Designing an antibody Fv against ferrous iron transport protein A from Bacillota

Target sequence: MPLTMVNVGEVNKIRKIGGNEETRRFLENLGFVAGSEVTVLSTIGGNVIVNIKDSRIAINQDMARHIMV

Starting design, with VH and VL each numbered sequentially: VH: QVQLVQSGAEVKKPGASVKVSCRASGYFSISGALSWVRQAPGQGLEWMGWITQALGLTDYSQKLQGRVTMTTDTSTNTVYMELRTLQSDDTAVYYCAREGSASGDGGGNYSTAVWGQGTTVTVSS VL: DVVMTQSPLSLPVTLGQPASISCRSSQSGDKLNIYRYLNWFQQGPGQSPRRLIYKISNRASGVPDRFSGSGSGTDFTLKISRVEAEDVGVYYCMQWLLLIETFGGGTKVEIK

Here is the predicted structure of the unmutated complex.
Amino acid sequence: MPLTMVNVGEVNKIRKIGGNEETRRFLENLGFVAGSEVTVLSTIGGNVIVNIKDSRIAINQDMARHIMV
Amino acid sequence: QVQLVQSGAEVKKPGASVKVSCRASGYFSISGALSWVRQAPGQGLEWMGWITQALGLTDYSQKLQGRVTMTTDTSTNTVYMELRTLQSDDTAVYYCAREGSASGDGGGNYSTAVWGQGTTVTVSS
Amino acid sequence: DVVMTQSPLSLPVTLGQPASISCRSSQSGDKLNIYRYLNWFQQGPGQSPRRLIYKISNRASGVPDRFSGSGSGTDFTLKISRVEAEDVGVYYCMQWLLLIETFGGGTKVEIK
């Protein structure tokens, strides 16, 4: 399911990154790769704040939809 | 590597405001979060709040809610913390701190905290 | 609100001897399934803090292996296997629960 549908505070494992090549490269450069753990910490105004690779990162909902868990 | 450079020391009267800057250098693209932490003389560390540098999303400690505003200027990689209605117990060293950066290659991951040098704010009545 | 309690508050140690600092979280056990970290920070005299340990037991980059963290649930420990002169300072635990950061009161380590 997309990262936008998970529960806040729940640890998930990334299954794949969707979207076009530009989107995949952008997300992979931030650490969103298959097999990595990701946790949604908050959702604010269409943005998703996550923990990924021990860093807190904010991405917009359009980007978060491409992260499949 | 990221270095955090803060603005200089300030002396304020009660009731005034202070705005402290924190500029990141090293990497130009910063999508991580930055915390503000203060330390009164002889006291421990107190978390003030958190800002995402790229999107400017914030969360403030309940104690300071309503008196603190954090903002970001992505063109200069600078975050600002403004504390209003200063009182003598706001006298402290104010730090900005950032967690480590994520690697772009999918295999690297850095978990290093970087702290600014601190900004002394003195509120004298 | 969560309170992080450190002990001891002051820890005089002999060079080359081990040191141990404990940290206890007041967070209830039923919230242990919510994402949280337990971190340790070191602050030397007149210096900014630096992170030593993240996620209970992982050493941050550049931290010597004489530092180790352990614990689970609400009880956590920082150990220094052999104290060196540069280890003096104040040590803070910090719980990160989702977005909220809560520091302990600190433990001052001194060479006696």

The structures and effects described here are a model's predictions and have not been verified by experiment.

1. The starting design is the first reference, and the model cannot place it reliably on the target. What do VH S103T and G104L, in CDR-H3, do? Result: The score is essentially unchanged. The pose remains uncertain, and neither mutation is kept.

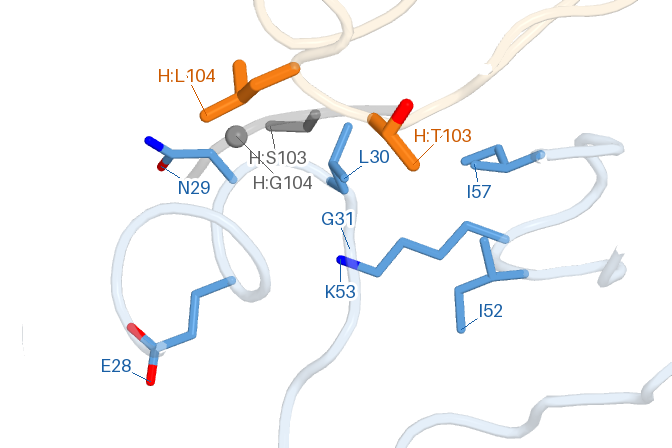
VH S103T and G104L near target E28–G31 and K53, with old side chains gray, new ones orange and target residues blue. Each close-up shows one of several predicted models, with close polar atoms joined by dashes; the text follows the consensus of the predictions, so the two can differ.

2. What about VH A33L in CDR-H1 and L55F in CDR-H2, where no contacts can yet be assigned? Result: The modelled interface improves greatly, making this the reference. VH L33 lies against target R56, and VH F55 covers target N47, A58 and I59. Larger nonpolar surfaces probably help seat the antibody, though either mutation could be responsible.

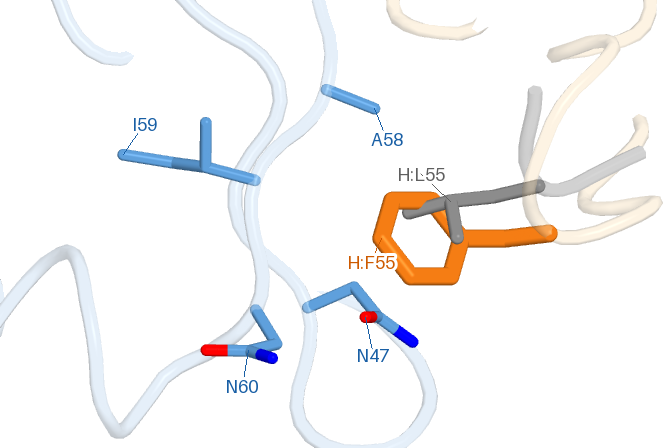
VH L55F with target N47, A58, I59 and N60.

3. VH G32 only grazes target R56 and I57. How does G32H fare? Result: It outperforms the reference in silico and replaces it. The ring rests on target I57, while VH S31 gains contact with target L30 and VH L33 with target I49. Histidine likely fills space that glycine leaves empty.

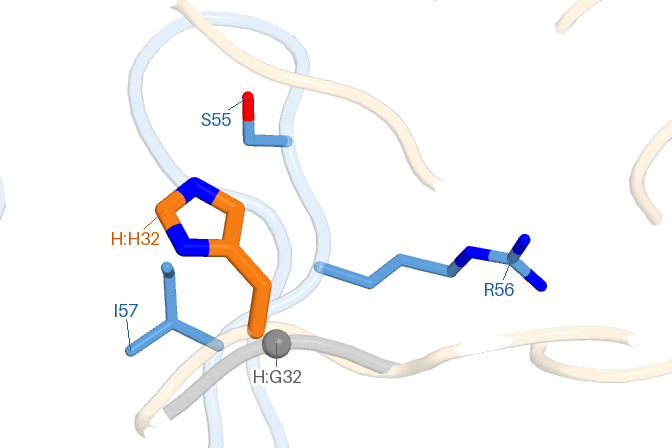
VH G32H with target S55, R56 and I57.

4. VH T52 touches target I49 and A58, while VL L32 has no lasting partner. What follows from VH T52I with VL L32K? Result: The variant is superior by the score, and both mutations carry forward. VH I52 keeps the same partners, which plausibly prefer it to a polar threonine, and VL K32 stays unengaged. VH L57 reaches target I49 and VL Y35 reaches target G9, while the contacts just gained by VH S31 and L33 disappear.

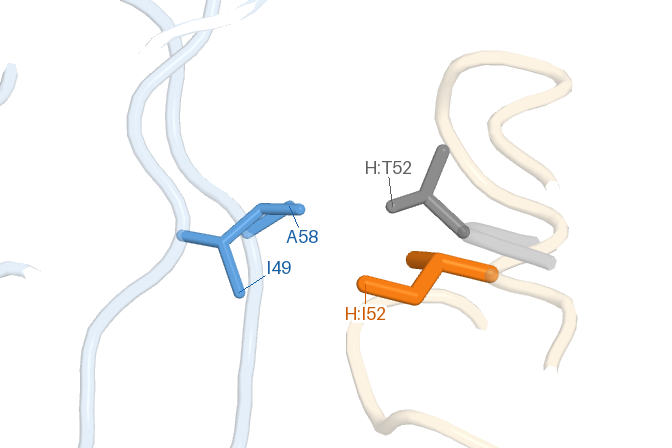
VH T52I with target I49 and A58.

5. VH N109 makes no stable contact, and framework residue VL Y54 leans on target D54. What happens with VH N109W and VL Y54H? Result: The score holds level, so the reference stays. The tryptophan spreads over target N29, L30, G31 and K53, and the histidine adds a hydrogen bond to target D54, while VL Y35 leaves target G9. The added contacts bring no evident net benefit.

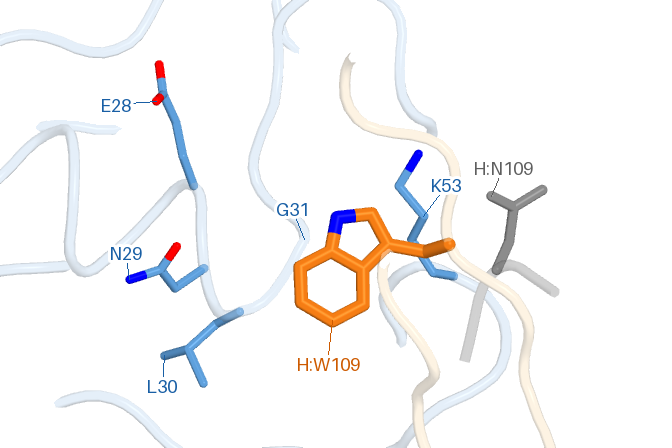
VH N109W with target E28–G31 and K53.

6. VH L33 meets target R56 through packing and a backbone hydrogen bond, and VH L57 touches target N47 and I49. What is the effect of VH L33Y and L57A? Result: The modelled interface deteriorates, and both are dropped. Tyrosine preserves the R56 interactions, but alanine loses its partners, and VH F55 slips off target I59 and N60. Lost nonpolar coverage is a likely cause.

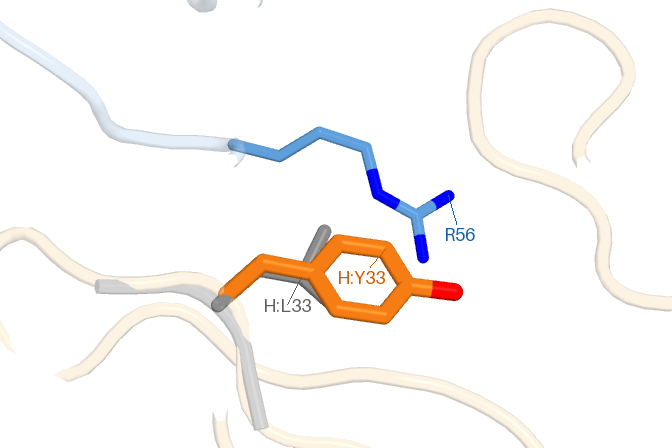
VH L33Y with target R56.

7. VH F55 spans target N47, A58, I59 and N60, while VH N109 is unengaged. How do VH F55T and N109Y compare? Result: They roughly tie with the reference, which stands. Threonine retains only target N47, VH L57 loses target I49, and the tyrosine meets target D54. That gain may offset the losses, or the phenylalanine may be dispensable.

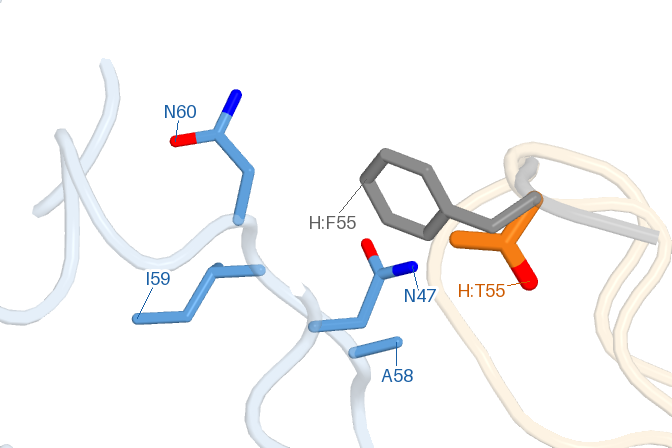
VH F55T with target N47, A58, I59 and N60.

8. VL N33 brushes target V8, G9 and E10, and VL L99 sits against target L41 and I49. What do VL N33D and L99Q do? Result: The variant underperforms badly in silico and is discarded. The aspartate has no regular partner, and the glutamine trades nonpolar packing for a hydrogen bond to target S42. VL Y35 loses target N51 and VL L98 loses target V8, although VH G100 bonds to target S55. Uncovering the hydrophobic patch, or bringing negative charge near target E10, could be costly.

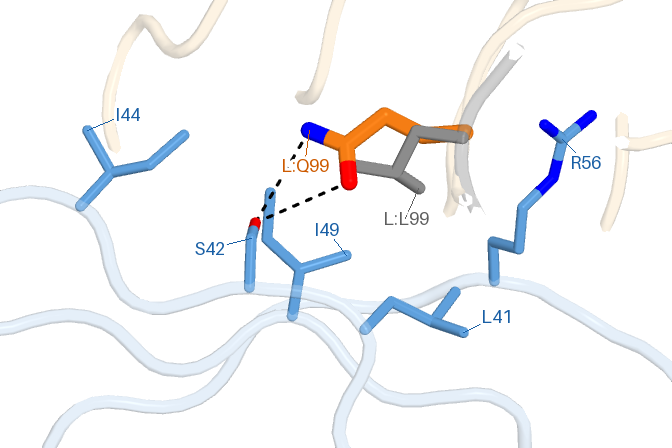
VL L99Q with target L41, S42, I44, I49 and R56.

9. VL Y35 contacts target G9, V11, T39 and L41 and hydrogen-bonds to target N51. What if VL Y35H accompanies N109Y at the unengaged VH position? Result: The score hardly moves, and neither is adopted. The histidine holds no lasting contact, while the new tyrosine touches target K53. The contacts do not readily explain why so much is lost at no apparent cost.

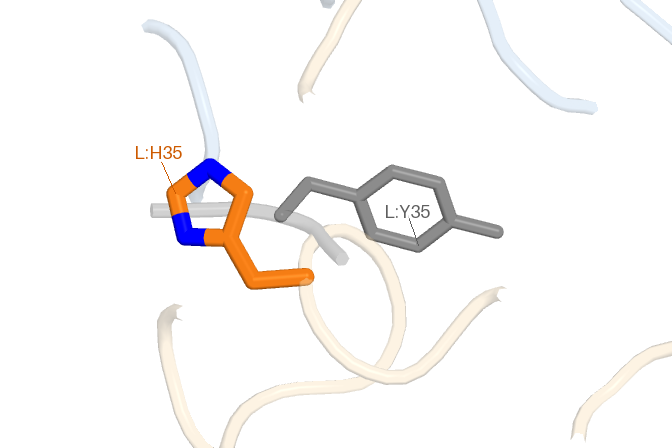
VL Y35H, with the old binder overlaid on the new pose and no target residue near enough to draw.

10. VH I52 touches target I49 and A58, and VH Y110 skims target N29. Do VH I52V and Y110N matter? Result: The variant is comparable by the score, leaving the reference in place. Valine keeps only target A58, and asparagine makes no stable contact. Both positions seem to tolerate a smaller side chain.

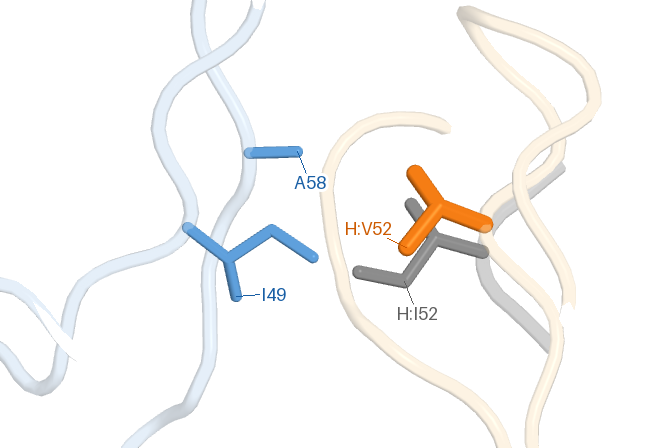
VH I52V with target I49 and A58.

11. VH L57 covers target N47 and I49, and VL Y35 spans target G9, V11, T39, L41 and N51. What comes of VH L57E with VL Y35I? Result: The modelled interface deteriorates sharply, so neither is kept. The glutamate moves to target G45, bonding to its backbone, and the isoleucine touches target T39 and bonds backbone to backbone with target G9. VL K55 gains a salt bridge to target D54, and VL W96 meets target N51. Since variant 9 tolerates losing the tyrosine, suspicion falls on the charge replacing leucine beside target I49.

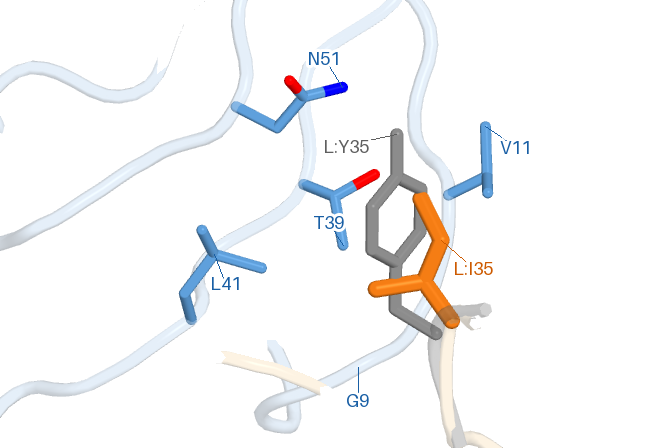
VL Y35I with target G9, V11, T39, L41 and N51.

12. VH H32 rests on target I57, VH Y110 skims target N29, and VL W96 lies against target R56. How do VH H32G, VH Y110E and VL W96S fare? Result: The variant is far inferior by the score and is rejected. Glycine only grazes target R56 and I57, glutamate sits loosely by target D54 and S55, and serine hydrogen-bonds to target R56. VL K55 pairs with target D54, but VH F55 loses target N60. Reversing variant 3 probably contributes, as may removing the tryptophan and putting acid near acid.

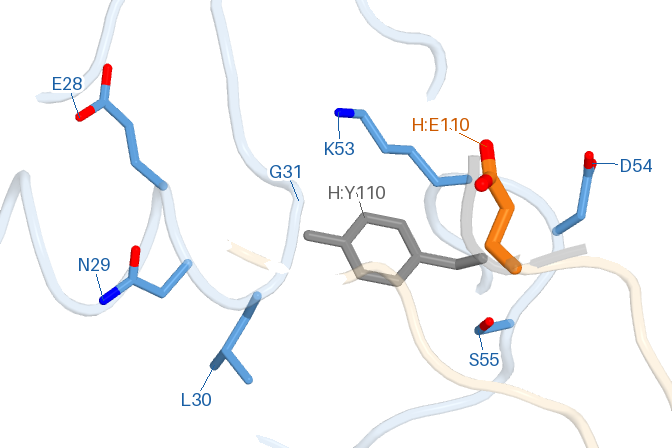
VH Y110E with target E28–G31 and K53–S55.

13. VH S103 brushes target N29, while VH N109 and S111 lack lasting partners. What do VH S103R, N109W and S111L produce? Result: The modelled interface improves, and all three enter the reference. The tryptophan covers target G31 and K53, the leucine meets target D54, and the arginine lightly touches target E28 and N29. Broader coverage and favorable charge may help, but N109W also appears in the level variant 5 and cannot be credited alone.

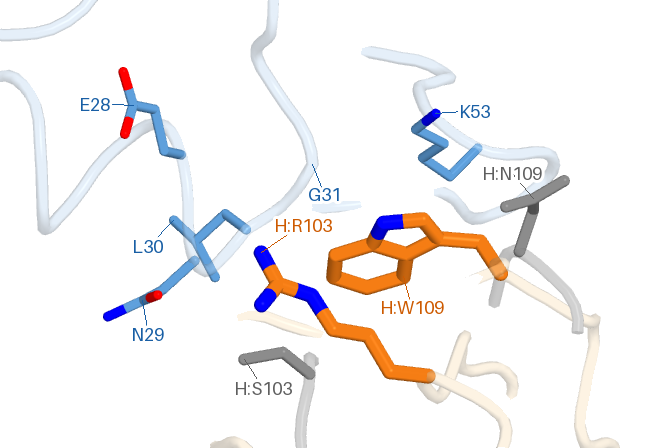
VH N109W and S103R with target E28–G31 and K53.

14. VH S31 bonds backbone to backbone with target A58, and VL L98 touches target V8 and L41. What about VH S31N with VL L98G? Result: This pair outperforms the reference in silico and carries forward. Asparagine keeps the backbone bond, adds another to the target A58 backbone and reaches target L30. Glycine only grazes target L41 and R56. The added bond may outweigh the lost packing, or glycine may relax CDR-L3.

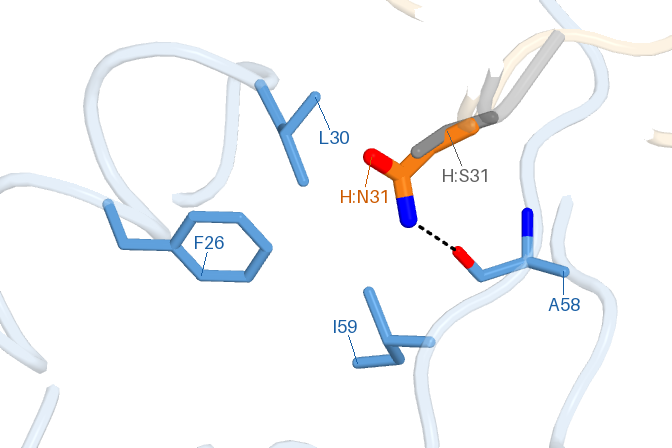
VH S31N with target F26, L30, A58 and I59.

15. VH F55 still covers target N47, A58, I59 and N60. What does F55D do alone? Result: It underperforms by a wide margin in silico and is dropped. Aspartate only hydrogen-bonds to target N47. VH L57 shifts from target N47 and I49 to I44, VL L99 meets target S42, and VH E99 loses its bond to the target R56 backbone. As neutral threonine is tolerated in variant 7, charge on this partly nonpolar surface may matter more than the missing ring.

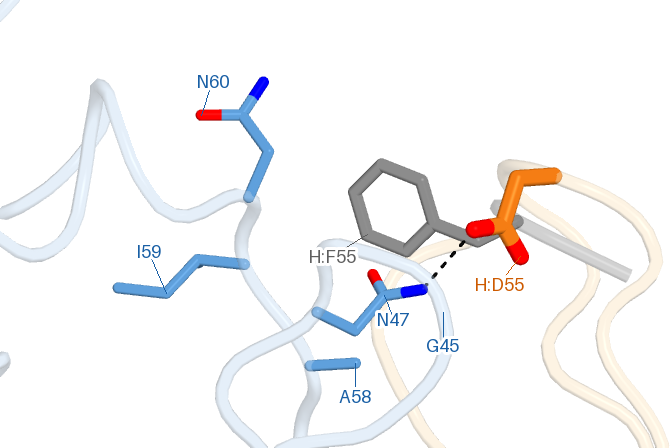
VH F55D with target G45, N47, A58, I59 and N60.

16. VH W50, VH L57 and VL L99 all touch target I49, with VH L57 also on target N47 and VL L99 on target L41. What follows from VH W50M, VH L57W and VL L99Y? Result: The variant is much inferior by the score, and the reference stands. Methionine scarcely reaches target I49. The new tryptophan contacts target T43, I44 and I49, while the tyrosine contacts target S42 and I49 and makes a backbone hydrogen bond to target R56. The rings may fit this patch less well than the leucines, or VH W50 may be missed.

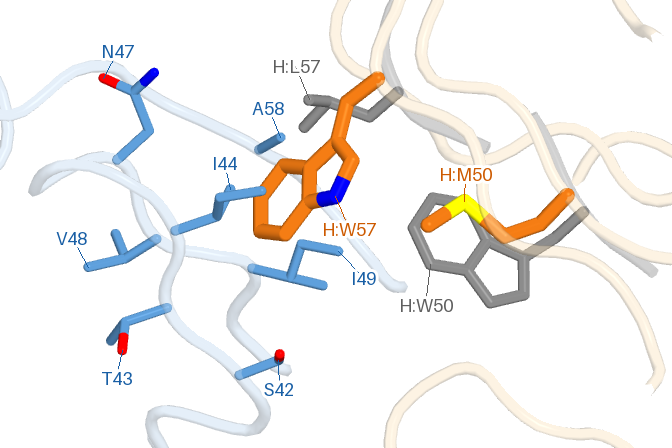
VH L57W and W50M with target S42–I44, N47–I49 and A58.

Variant 14 is the best overall, far superior to the start by the score and with a confidently predicted interface. It carries VH S31N, G32H, A33L, T52I, L55F, S103R, N109W and S111L, plus VL L32K and L98G.

Final design: VH: QVQLVQSGAEVKKPGASVKVSCRASGYFSINHLLSWVRQAPGQGLEWMGWIIQAFGLTDYSQKLQGRVTMTTDTSTNTVYMELRTLQSDDTAVYYCAREGSARGDGGGWYLTAVWGQGTTVTVSS VL: DVVMTQSPLSLPVTLGQPASISCRSSQSGDKKNIYRYLNWFQQGPGQSPRRLIYKISNRASGVPDRFSGSGSGTDFTLKISRVEAEDVGVYYCMQWLGLIETFGGGTKVEIK

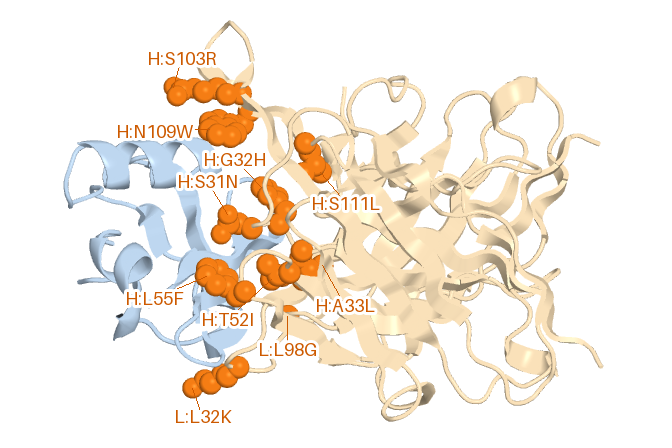
The final complex, with the target pale blue, the binder pale orange and side chains that differ from the start as orange spheres.

The predictions favor nonpolar coverage of the target strands around L41, I49 and A58, supplied by VH W50, I52, F55 and L57 and VL L99. They also favor close contact along target R56–A58, with backbone bonds from VH N31 and L33 and a histidine at VH 32 against target I57. Target R56 is flanked by VH L33 and VL W96 and forms salt bridges with VH E99 and VL E101, though these glutamates are untested. Bulky residues at VH 109 and 111 suit the surface around target K53 and D54, at least alongside VH R103.

The clearest things to avoid are aspartate at VH 55 and glycine at VH 32. Mixed variants also argue against replacing the leucines at VH 57 and VL 99 or shrinking VL W96. In these models, a new hydrogen bond does not reliably repay lost hydrophobic packing.